Student: The target is a bacterial integrase SAM-like N-terminal domain-containing protein, possibly just one domain of it, and the binder is a 115-residue nanobody.

Target sequence: MSKNIYRGPFKDNLQSYIELKRAVGYKFDTEESNLERFDRFMLQKHPEATALTKEIVLDWCNKKTYEARANQLCRASLIRQFGKYLDSIGIEAYVIPKGYYESFLFRTKRFSSGLEQDISPFA

Starting nanobody: EVQLVESGGGLVQTGDSLRLSCAASGSGVSTGLMAWFRQAPGKQRELVARVKSNGDTGYADFAKVRFTISRDTAKQTVYLQMSSLRPEDTAVYYCAVFNARGSYWGQGTQVTVSS

Folding the sequences together gives this model.
């Protein structure tokens, strides 16, 4: 078992979540790195948290000035899945709805590029 | 702290059935996710089945037809009913609990399926 690299209020849950995901066959390397960023965010901004509240989730997901929309969607997907894990083990967690950050503006820009593709729940 | 004790493993023949038991004790078991994993020699540990505190179950693809996970909340015990066993099911089977404090693992029980 790898050493627990997390230090924030969810450090043990993050370690257990990664263990579970790898035990079901996921490589989970990119996700582990992104969860390290989430861990630092929690340590810096919400060090005493005992629940993954809506306030915390939305603070994590808010678009950064320099951030691509795709990165914001990835951060939202990551915390959505972690929230589902926390709920399954009895920790209060806000599970951000699928598609929360999708907007008509993104679909309009796709049409102006000449691509008429239906956006899947994962795009 | 959670303590887990697996039992019910053994040597069986192809086509046999076996029921594994995992007795859990300690705080946080009743609200935790309970699961069975297995690990064959030289292979990565893999999920077999899991059951949530509300009774919802999930299975790995190889286990969906032949294995059944169940949970007795009064006894804090999780079971794995394995049927139609095959040599490729030979492994150490581990019970696990994932709860608010982290993950807890039993020492494992050996299942060996001879052809």
């Amino acid at each position: 078992m790898s050493k627990n690299i997390y230090r924030g209020p969810f450090k043990d849950n993050l370690q257990s979540y990664i263990e579970l995901k790898r035990a079901v066959g996921y490589k989970f390397d990119t996700e582990e790195s992104n969860l390290e960023r989430f861990d630092r965010f929690m340590l810096q901004k919400h060090p005493e948290a005992t629940a993954l509240t809506k306030e915390i989730v939305l603070d994590w997901c808010n678009k950064k000035t320099y951030e691509a929309r795709a990165n914001q969607l990835c951060r939202a997907s990551l915390i959505r899945q972690f929230g589902k894990y926390l709920d399954s083990i009895g920790i209060e967690a806000y599970v951000i709805p699928k598609g929360y950050y999708e907007s008509f503006l993104f679909r309009t820009k796709r049409f102006s590029s000449g691509l008429e593709q239906d956006i899947s729940p994962f795009a | 702290e959670v303590q887990l004790v697996e039992s019910g493993g053994g040597l069986v023949q192809t086509g046999d059935s076996l029921r594994l038991s995992c007795a859990a004790s300690g705080s946080g078991v009743s609200t935790g996710l309970m699961a069975w994993f297995r690990q064959a020699p030289g292979k990565q540990r893999e999920l077999v089945a899991r059951v949530k505190s509300n009774g919802d179950t999930g299975y790995a693809d190889f286990a969906k037809v032949r294995f059944t996970i169940s949970r007795d909340t009064a006894k804090q015990t999780v079971y794995l009913q394995m049927s139609s066993l095959r040599p490729e099911d030979t492994a150490v089977y581990y019970c696990a609990v994932f709860n608010a404090r982290g993950s807890y693992w039993g020492q494992g029980t050996q299942v060996t399926v001879s052809s």

Where is the site?

Tutor: It is mostly helical, covering target residues from Asp12 to Val24 and around Ser88 and Ile89, with loops alongside. Numbering is sequential along each chain, not an antibody scheme. All structures and outcomes here are computed, and no experiment supports them. Each candidate is compared with the parent sequence, the best design so far.

Student: The first candidate is Phe98Asp+Asn99Glu, in CDR3. Phe98 rests on the target's Leu20, while Asn99 grazes its Asn13 and Ile89.

Tutor: The pair is computed to be unfavorable, and no reliable pose emerges. Putting acids beside greasy target residues is probably costly, since charges resist losing their water.

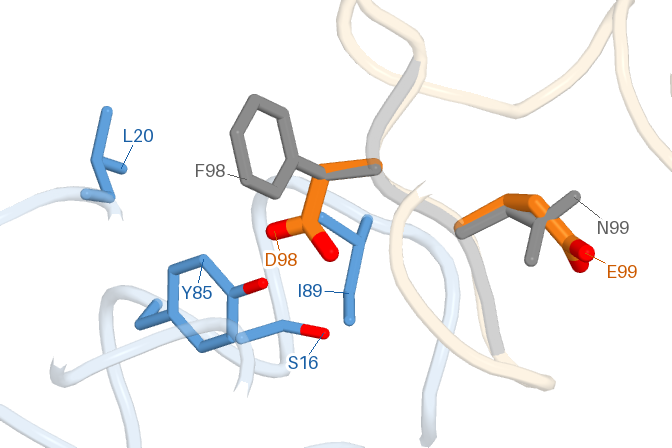
Phe98Asp+Asn99Glu laid onto the parent's pose near target Leu20, Tyr85 and Ile89, with old side chains gray, new ones orange and target residues blue. The close-ups each come from a single predicted structure, whose polar contacts are dashed; the discussion ignores those that don't recur across predictions.

Student: What about Ala100His+Arg101Tyr? Ala100 lies against the target's Ile91 and hydrogen-bonds through its backbone to Asn13. Arg101 skims Asp12 and Asn13.

Tutor: Predicted affinity decreases, and the placement becomes uncertain. The rings may fit poorly, or the positive charge near target Asp12 may be missed.

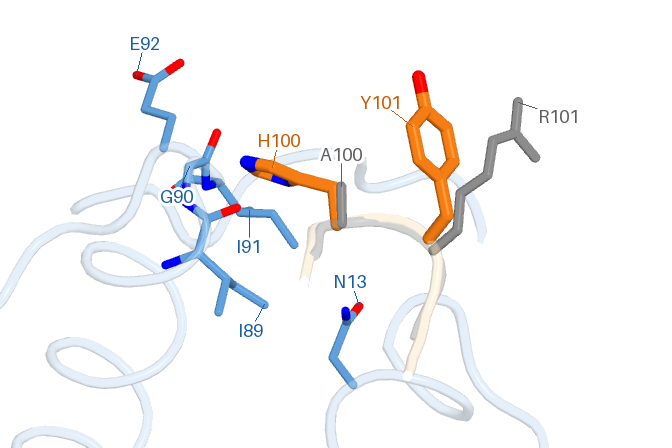
Ala100His+Arg101Tyr laid onto the parent's pose, with target Asn13, Ile89 and Ile91.

Student: And Phe98Leu+Arg101Lys, replacing the ring on target Leu20 and the arginine near target Asp12?

Tutor: It is inferior by the score, with no dependable pose. Hydrophobicity and charge are both conserved, so shape may matter, though either mutation could be responsible.

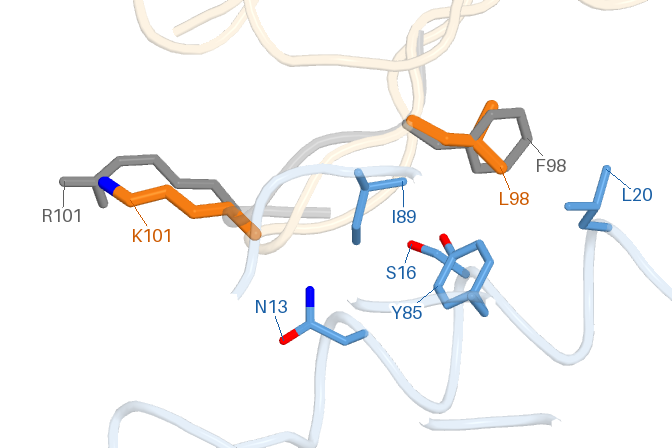
Phe98Leu+Arg101Lys laid onto the parent's pose, with target Asn13, Leu20 and Tyr85.

Student: Next is Asn99Thr+Ala100Arg. Asn99 brushes target Asn13 and Ile89, and Ala100 meets Asn13 and Ile91.

Tutor: This is predicted to be helpful and becomes the parent sequence. Both positions keep their contacts, and the binder's Trp105 now reaches target Ala23. Arginine's long stem may cover Ile91 better, but this pair cannot apportion the credit.

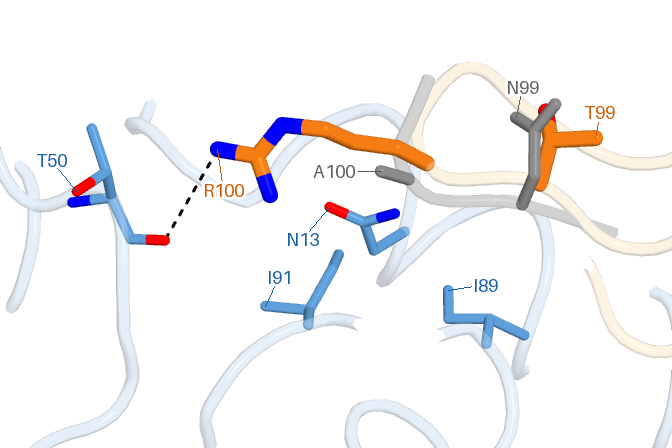
Asn99Thr+Ala100Arg, with target Asn13, Thr50, Ile89 and Ile91.

Student: Ser103 hydrogen-bonds to the target's Glu19 and, through its backbone, to Ser16. What does Ser103Asp do?

Tutor: Predicted affinity decreases sharply, and the nanobody has no trustworthy placement. Aspartate likely trades a hydrogen-bond donor for a charge that repels Glu19.

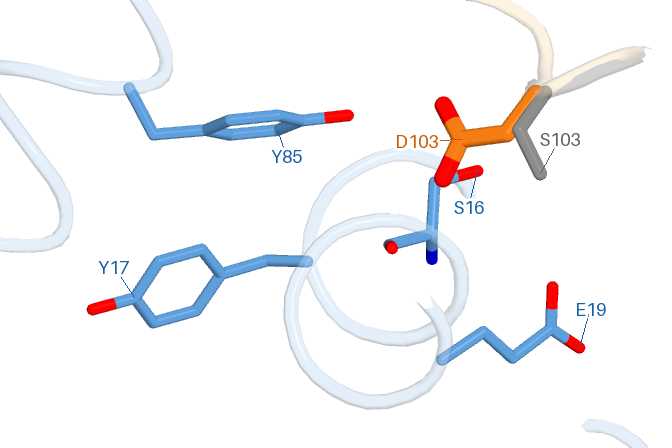
Ser103Asp laid onto the parent's pose, with target Ser16 and Glu19.

Student: Then Phe98Leu+Ser103Thr, changing the partners of target Leu20 and of Ser16 and Glu19?

Tutor: It is strongly inferior by the score, and the pose is unresolved. Threonine keeps a hydroxyl, but its methyl might crowd the helix. Losing the ring could also account for everything.

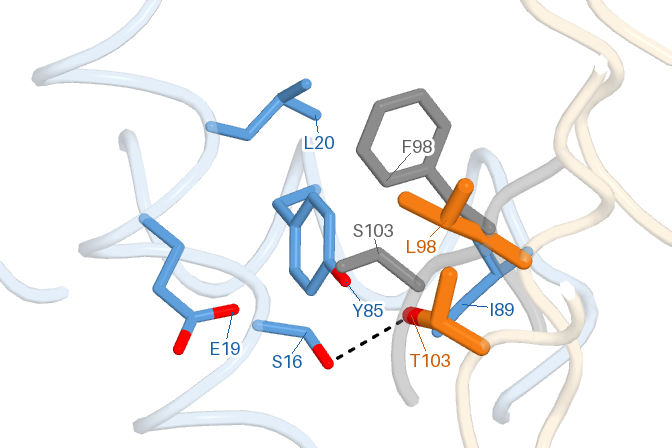
Phe98Leu+Ser103Thr, with target Ser16, Glu19 and Leu20.

Student: How about Gly32Ala in CDR1? Gly32 makes no consistent contact with the target.

Tutor: It is computed to be favorable and is carried forward. Ala32 makes none either, but the binder's Arg101 gains a salt bridge to target Asp12. Alanine may restrain the loop, although the contacts cannot establish that.

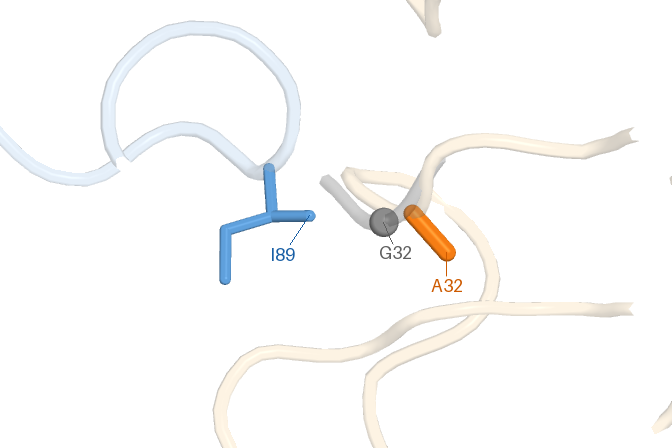
Gly32Ala, with target Ile89.

Student: In CDR2, Gly58 and Tyr59 both graze target Phe122. What happens with Gly58Ile+Tyr59Gln?

Tutor: The pair is predicted to be harmless, with no real gain, so the parent sequence stays. Neither new residue holds a contact, suggesting those light touches contribute little.

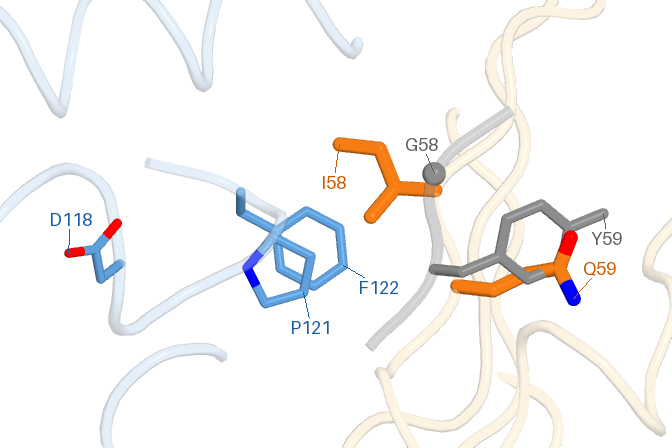
Gly58Ile+Tyr59Gln, with target Asp118, Pro121 and Phe122.

Student: Consider Arg100Ser+Ser103Gln. In this parent, Arg100 meets target Asn13 and Ile91 and also hydrogen-bonds to Gly90's backbone. Ser103 bonds to Ser16 and Glu19.

Tutor: That is computed to be very unfavorable, leaving no credible pose. Serine probably lacks arginine's reach, while glutamine may be too long to sit against the helix.

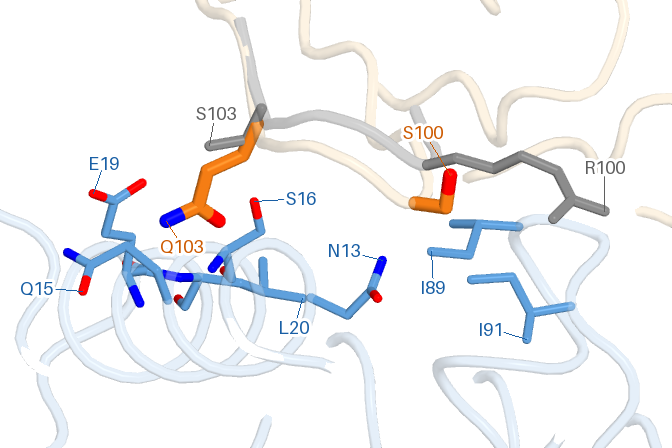
Arg100Ser+Ser103Gln laid onto the parent's pose, with target Asn13, Ser16, Glu19 and Ile91.

Student: Leu33 in CDR1 leans on the target's Ser88 and Leu115. What of Leu33Asp?

Tutor: Predicted affinity decreases steeply, and the docking is uncertain. A carboxylate is presumably a poor substitute where leucine covers a partly nonpolar surface.

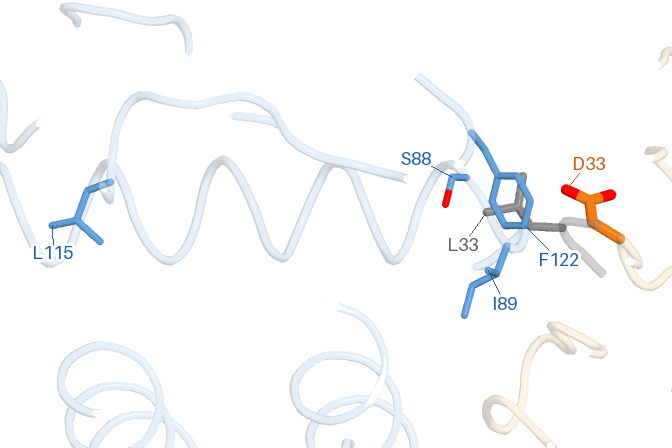
Leu33Asp, with target Ser88, Ile89, Leu115 and Phe122.

Student: Arg100Ala restores the starting residue where arginine meets target Asn13, Gly90 and Ile91. How does it fare?

Tutor: It is inferior by the score. Alanine retains the backbone bond to Asn13 and the Ile91 contact, but loses the bond to Gly90. This isolates a benefit from arginine's side chain, plausibly its reach and polar tip.

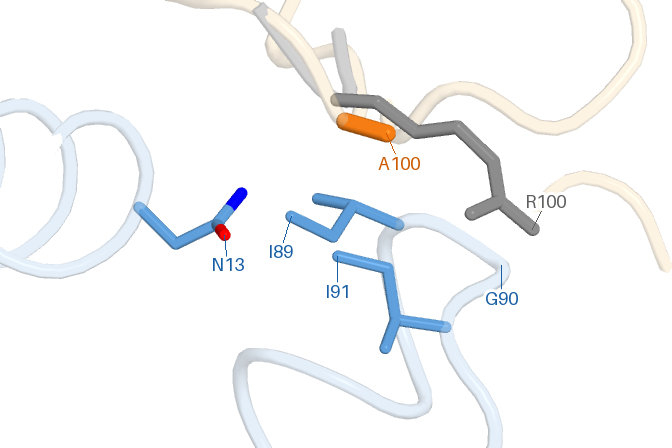
Arg100Ala, with target Asn13, Gly90 and Ile91.

Student: What about Phe98Leu alone, at the contact with target Leu20?

Tutor: It is predicted to be very harmful. Yet leucine touches Leu20 and Phe122, and the binder's Trp105 gains Leu20, so the list of contacts doesn't explain the drop. The flat ring may simply fill the space better. This mutation could suffice to explain both earlier pairs containing it.

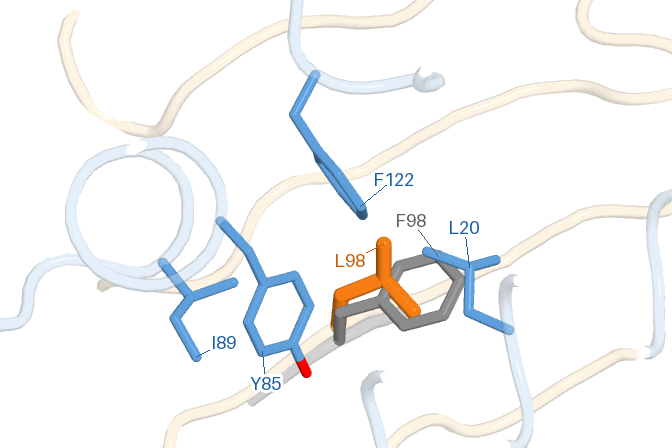
Phe98Leu, with target Leu20, Tyr85, Ile89 and Phe122.

Student: Now Thr31Tyr+Gly102Tyr. Thr31 skims target Ile89 and Gly90, and Gly102 just reaches Ser16.

Tutor: The combination is computed to be unfavorable. Tyr31 only brushes Ile89, while Tyr102 settles against Asp12. That added contact brings no net gain, perhaps because CDR3 needs glycine's flexibility, though Tyr31 could be the cause.

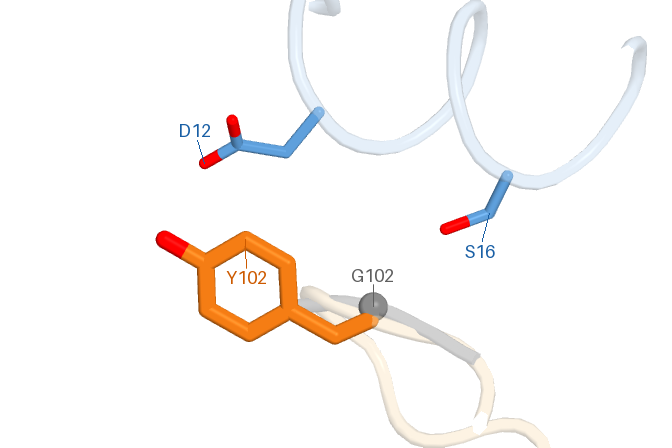
Gly102Tyr, with target Asp12 and Ser16.

Student: And Thr99Tyr+Arg100Leu? Thr99 lightly touches target Asn13 and Ile89, while Arg100 engages Asn13, Gly90 and Ile91.

Tutor: It is far inferior by the score and lacks a convincing pose. Leucine's side chain cannot bond to Gly90, and tyrosine adds bulk, but their effects are entangled here.

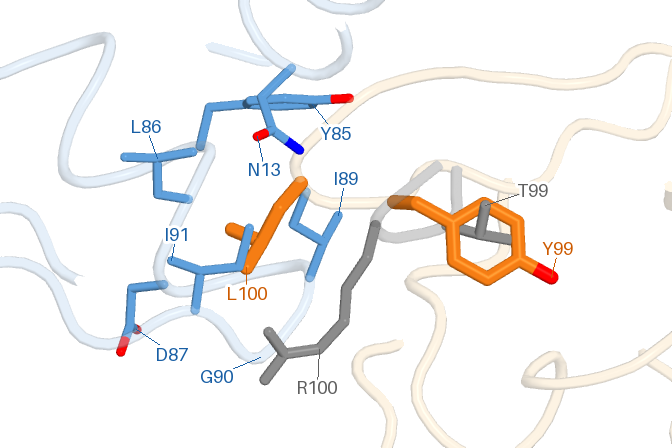
Thr99Tyr+Arg100Leu laid onto the parent's pose, with target Asn13, Ile89, Gly90 and Ile91.

Student: Then Thr57Trp+Phe98Tyr, where Thr57 grazes target Phe122 and Phe98 sits on Leu20?

Tutor: Predicted affinity decreases greatly. Tyr98 stays on Leu20 and Trp57 finds no lasting partner, but the pose shifts. The binder's Phe37 moves from target Val24 to Ala23, its Trp105 loses Ala23, and its Arg101 loses the Asp12 salt bridge. The added hydroxyl may suit this greasy spot poorly, though tryptophan could contribute.

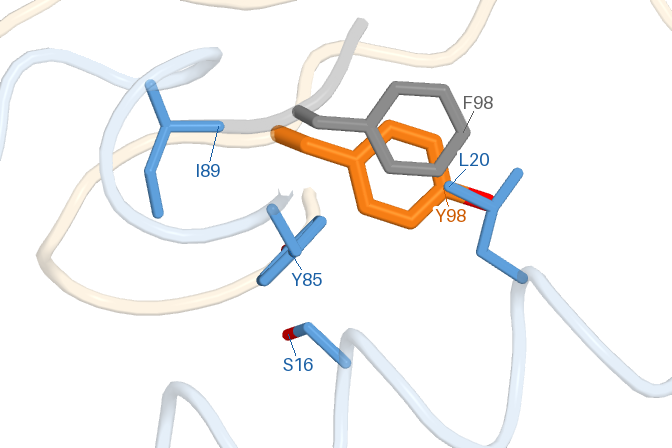
Phe98Tyr, with target Ser16, Leu20, Tyr85 and Ile89.

Student: Ser53 in CDR2 has no regular partner on the target. What does Ser53Ala do?

Tutor: It is predicted to be helpful and joins the parent sequence. Ala53 also stays clear of the target, and the salt bridge from binder Arg101 to target Asp12 disappears. The contacts don't explain the gain, but that bridge appears dispensable.

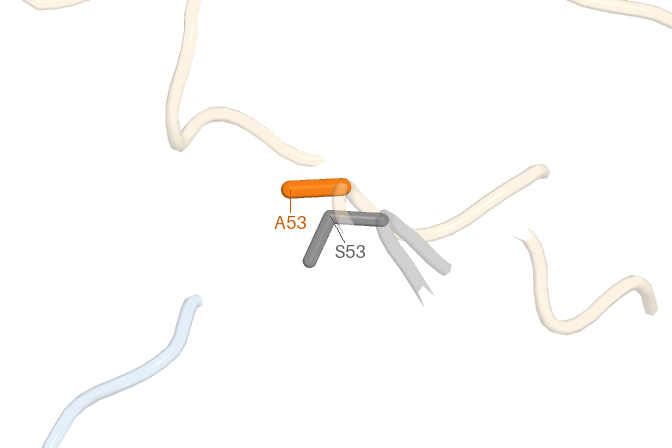
Ser53Ala, with no target residue close enough to be drawn.

Student: What about Arg100Leu by itself, at the contacts with target Asn13, Gly90 and Ile91?

Tutor: It is computed to be highly unfavorable, with no reliable placement. Alanine also lacks a polar tip yet keeps a pose, so leucine's branched shape may be an additional problem. It could explain the earlier result with Thr99Tyr.

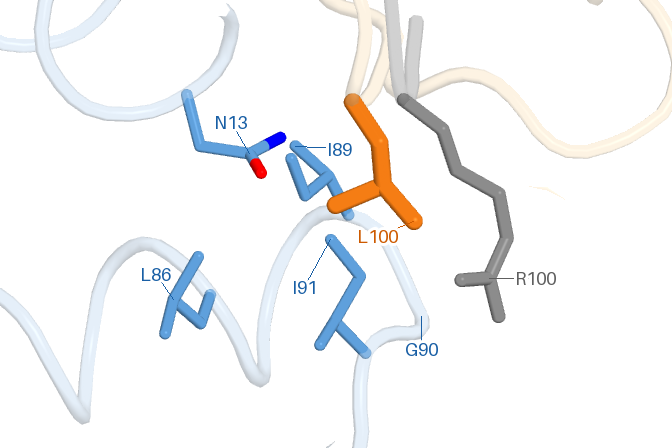
Arg100Leu laid onto the parent's pose, with target Asn13, Ile89, Gly90 and Ile91.

Student: And Ser103Gly, at the hydrogen bonds to target Ser16 and Glu19?

Tutor: Predicted affinity decreases a great deal. Glycine merely brushes Ser16, and even the backbone bond is gone. The binder's Arg45 loses target Ala23, while its Trp105 gains Leu20. Serine probably both supplies a hydroxyl and holds the backbone in position.

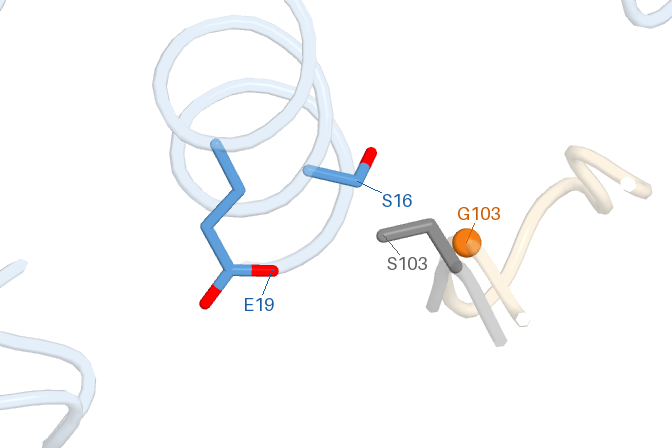
Ser103Gly, with target Ser16 and Glu19.

Student: How does Tyr59Phe+Thr99Tyr fare? Tyr59 now skims target Pro121, and Thr99 skims Asn13 and Ile89.

Tutor: It is superior by the score and is kept. Phe59 still skims Pro121, Tyr99 makes a backbone hydrogen bond to Asn13, and the binder's Leu33 gains target Ile89. Meanwhile, binder Arg100 and Ser103 lose their bonds to Gly90 and Glu19, so those bonds cannot be the whole reason these residues matter. The loop may seat better, but neither mutation is isolated.

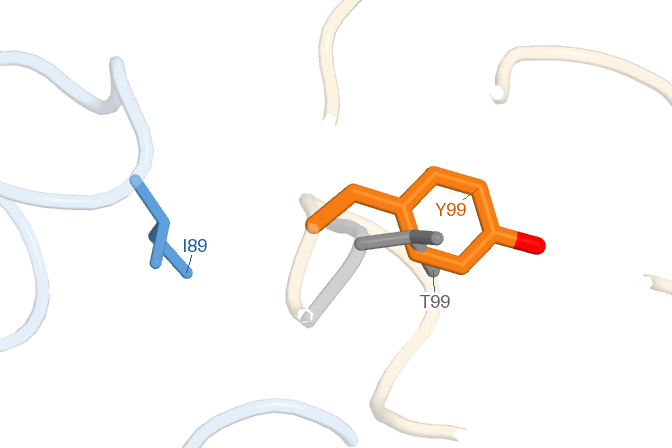
Thr99Tyr, with target Ile89.

Student: Which design is best overall?

Tutor: That one, carrying Gly32Ala+Ser53Ala+Tyr59Phe+Asn99Tyr+Ala100Arg relative to the start. It is far superior to the starting nanobody by the score, and its interface is predicted with confidence.

Final nanobody: EVQLVESGGGLVQTGDSLRLSCAASGSGVSTALMAWFRQAPGKQRELVARVKANGDTGFADFAKVRFTISRDTAKQTVYLQMSSLRPEDTAVYYCAVFYRRGSYWGQGTQVTVSS

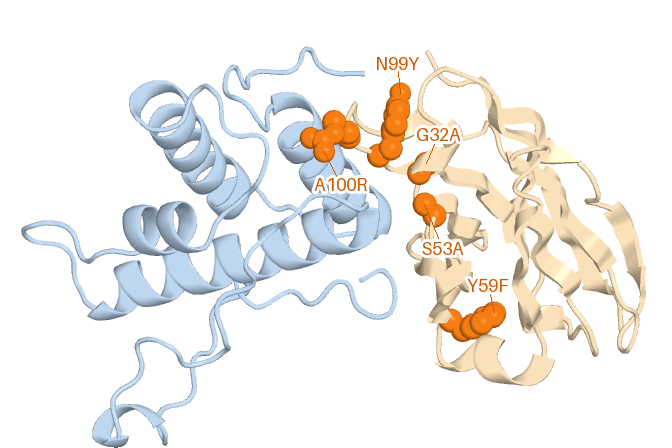
The whole final complex, with the target pale blue, the binder pale orange and side chains that differ from the start as orange spheres.

Student: So what does this target want from a binder?

Tutor: The predictions favor nonpolar cover for its hydrophobic patch. The binder's Phe98 lies on target Leu20, Tyr85 and Phe122, and its Leu33 on Ser88, Ile89 and Phe122. Framework residues Phe37, Leu47 and Trp105 extend that cover, while the binder's Arg50 hydrogen-bonds to the backbone of target Pro121, Phe122 and Ala123, though none of these is varied.

Along the polar edge, they favor CDR3 backbone bonds to target Asn13 and Ser16, with a long, polar-tipped arginine at binder position 100 beside target Ile91 and a small serine at 103. Tyr99 is accommodated alongside Phe59, and alanines at 32 and 53 help without steady contact.

They disfavor acids at binder positions 33 and 103, leucine at 98 or 100, and glycine at 103. Every candidate that replaces Phe98 or Ser103 is predicted to bind less well, so keep both, and don't assume that an extra contact means a better fit.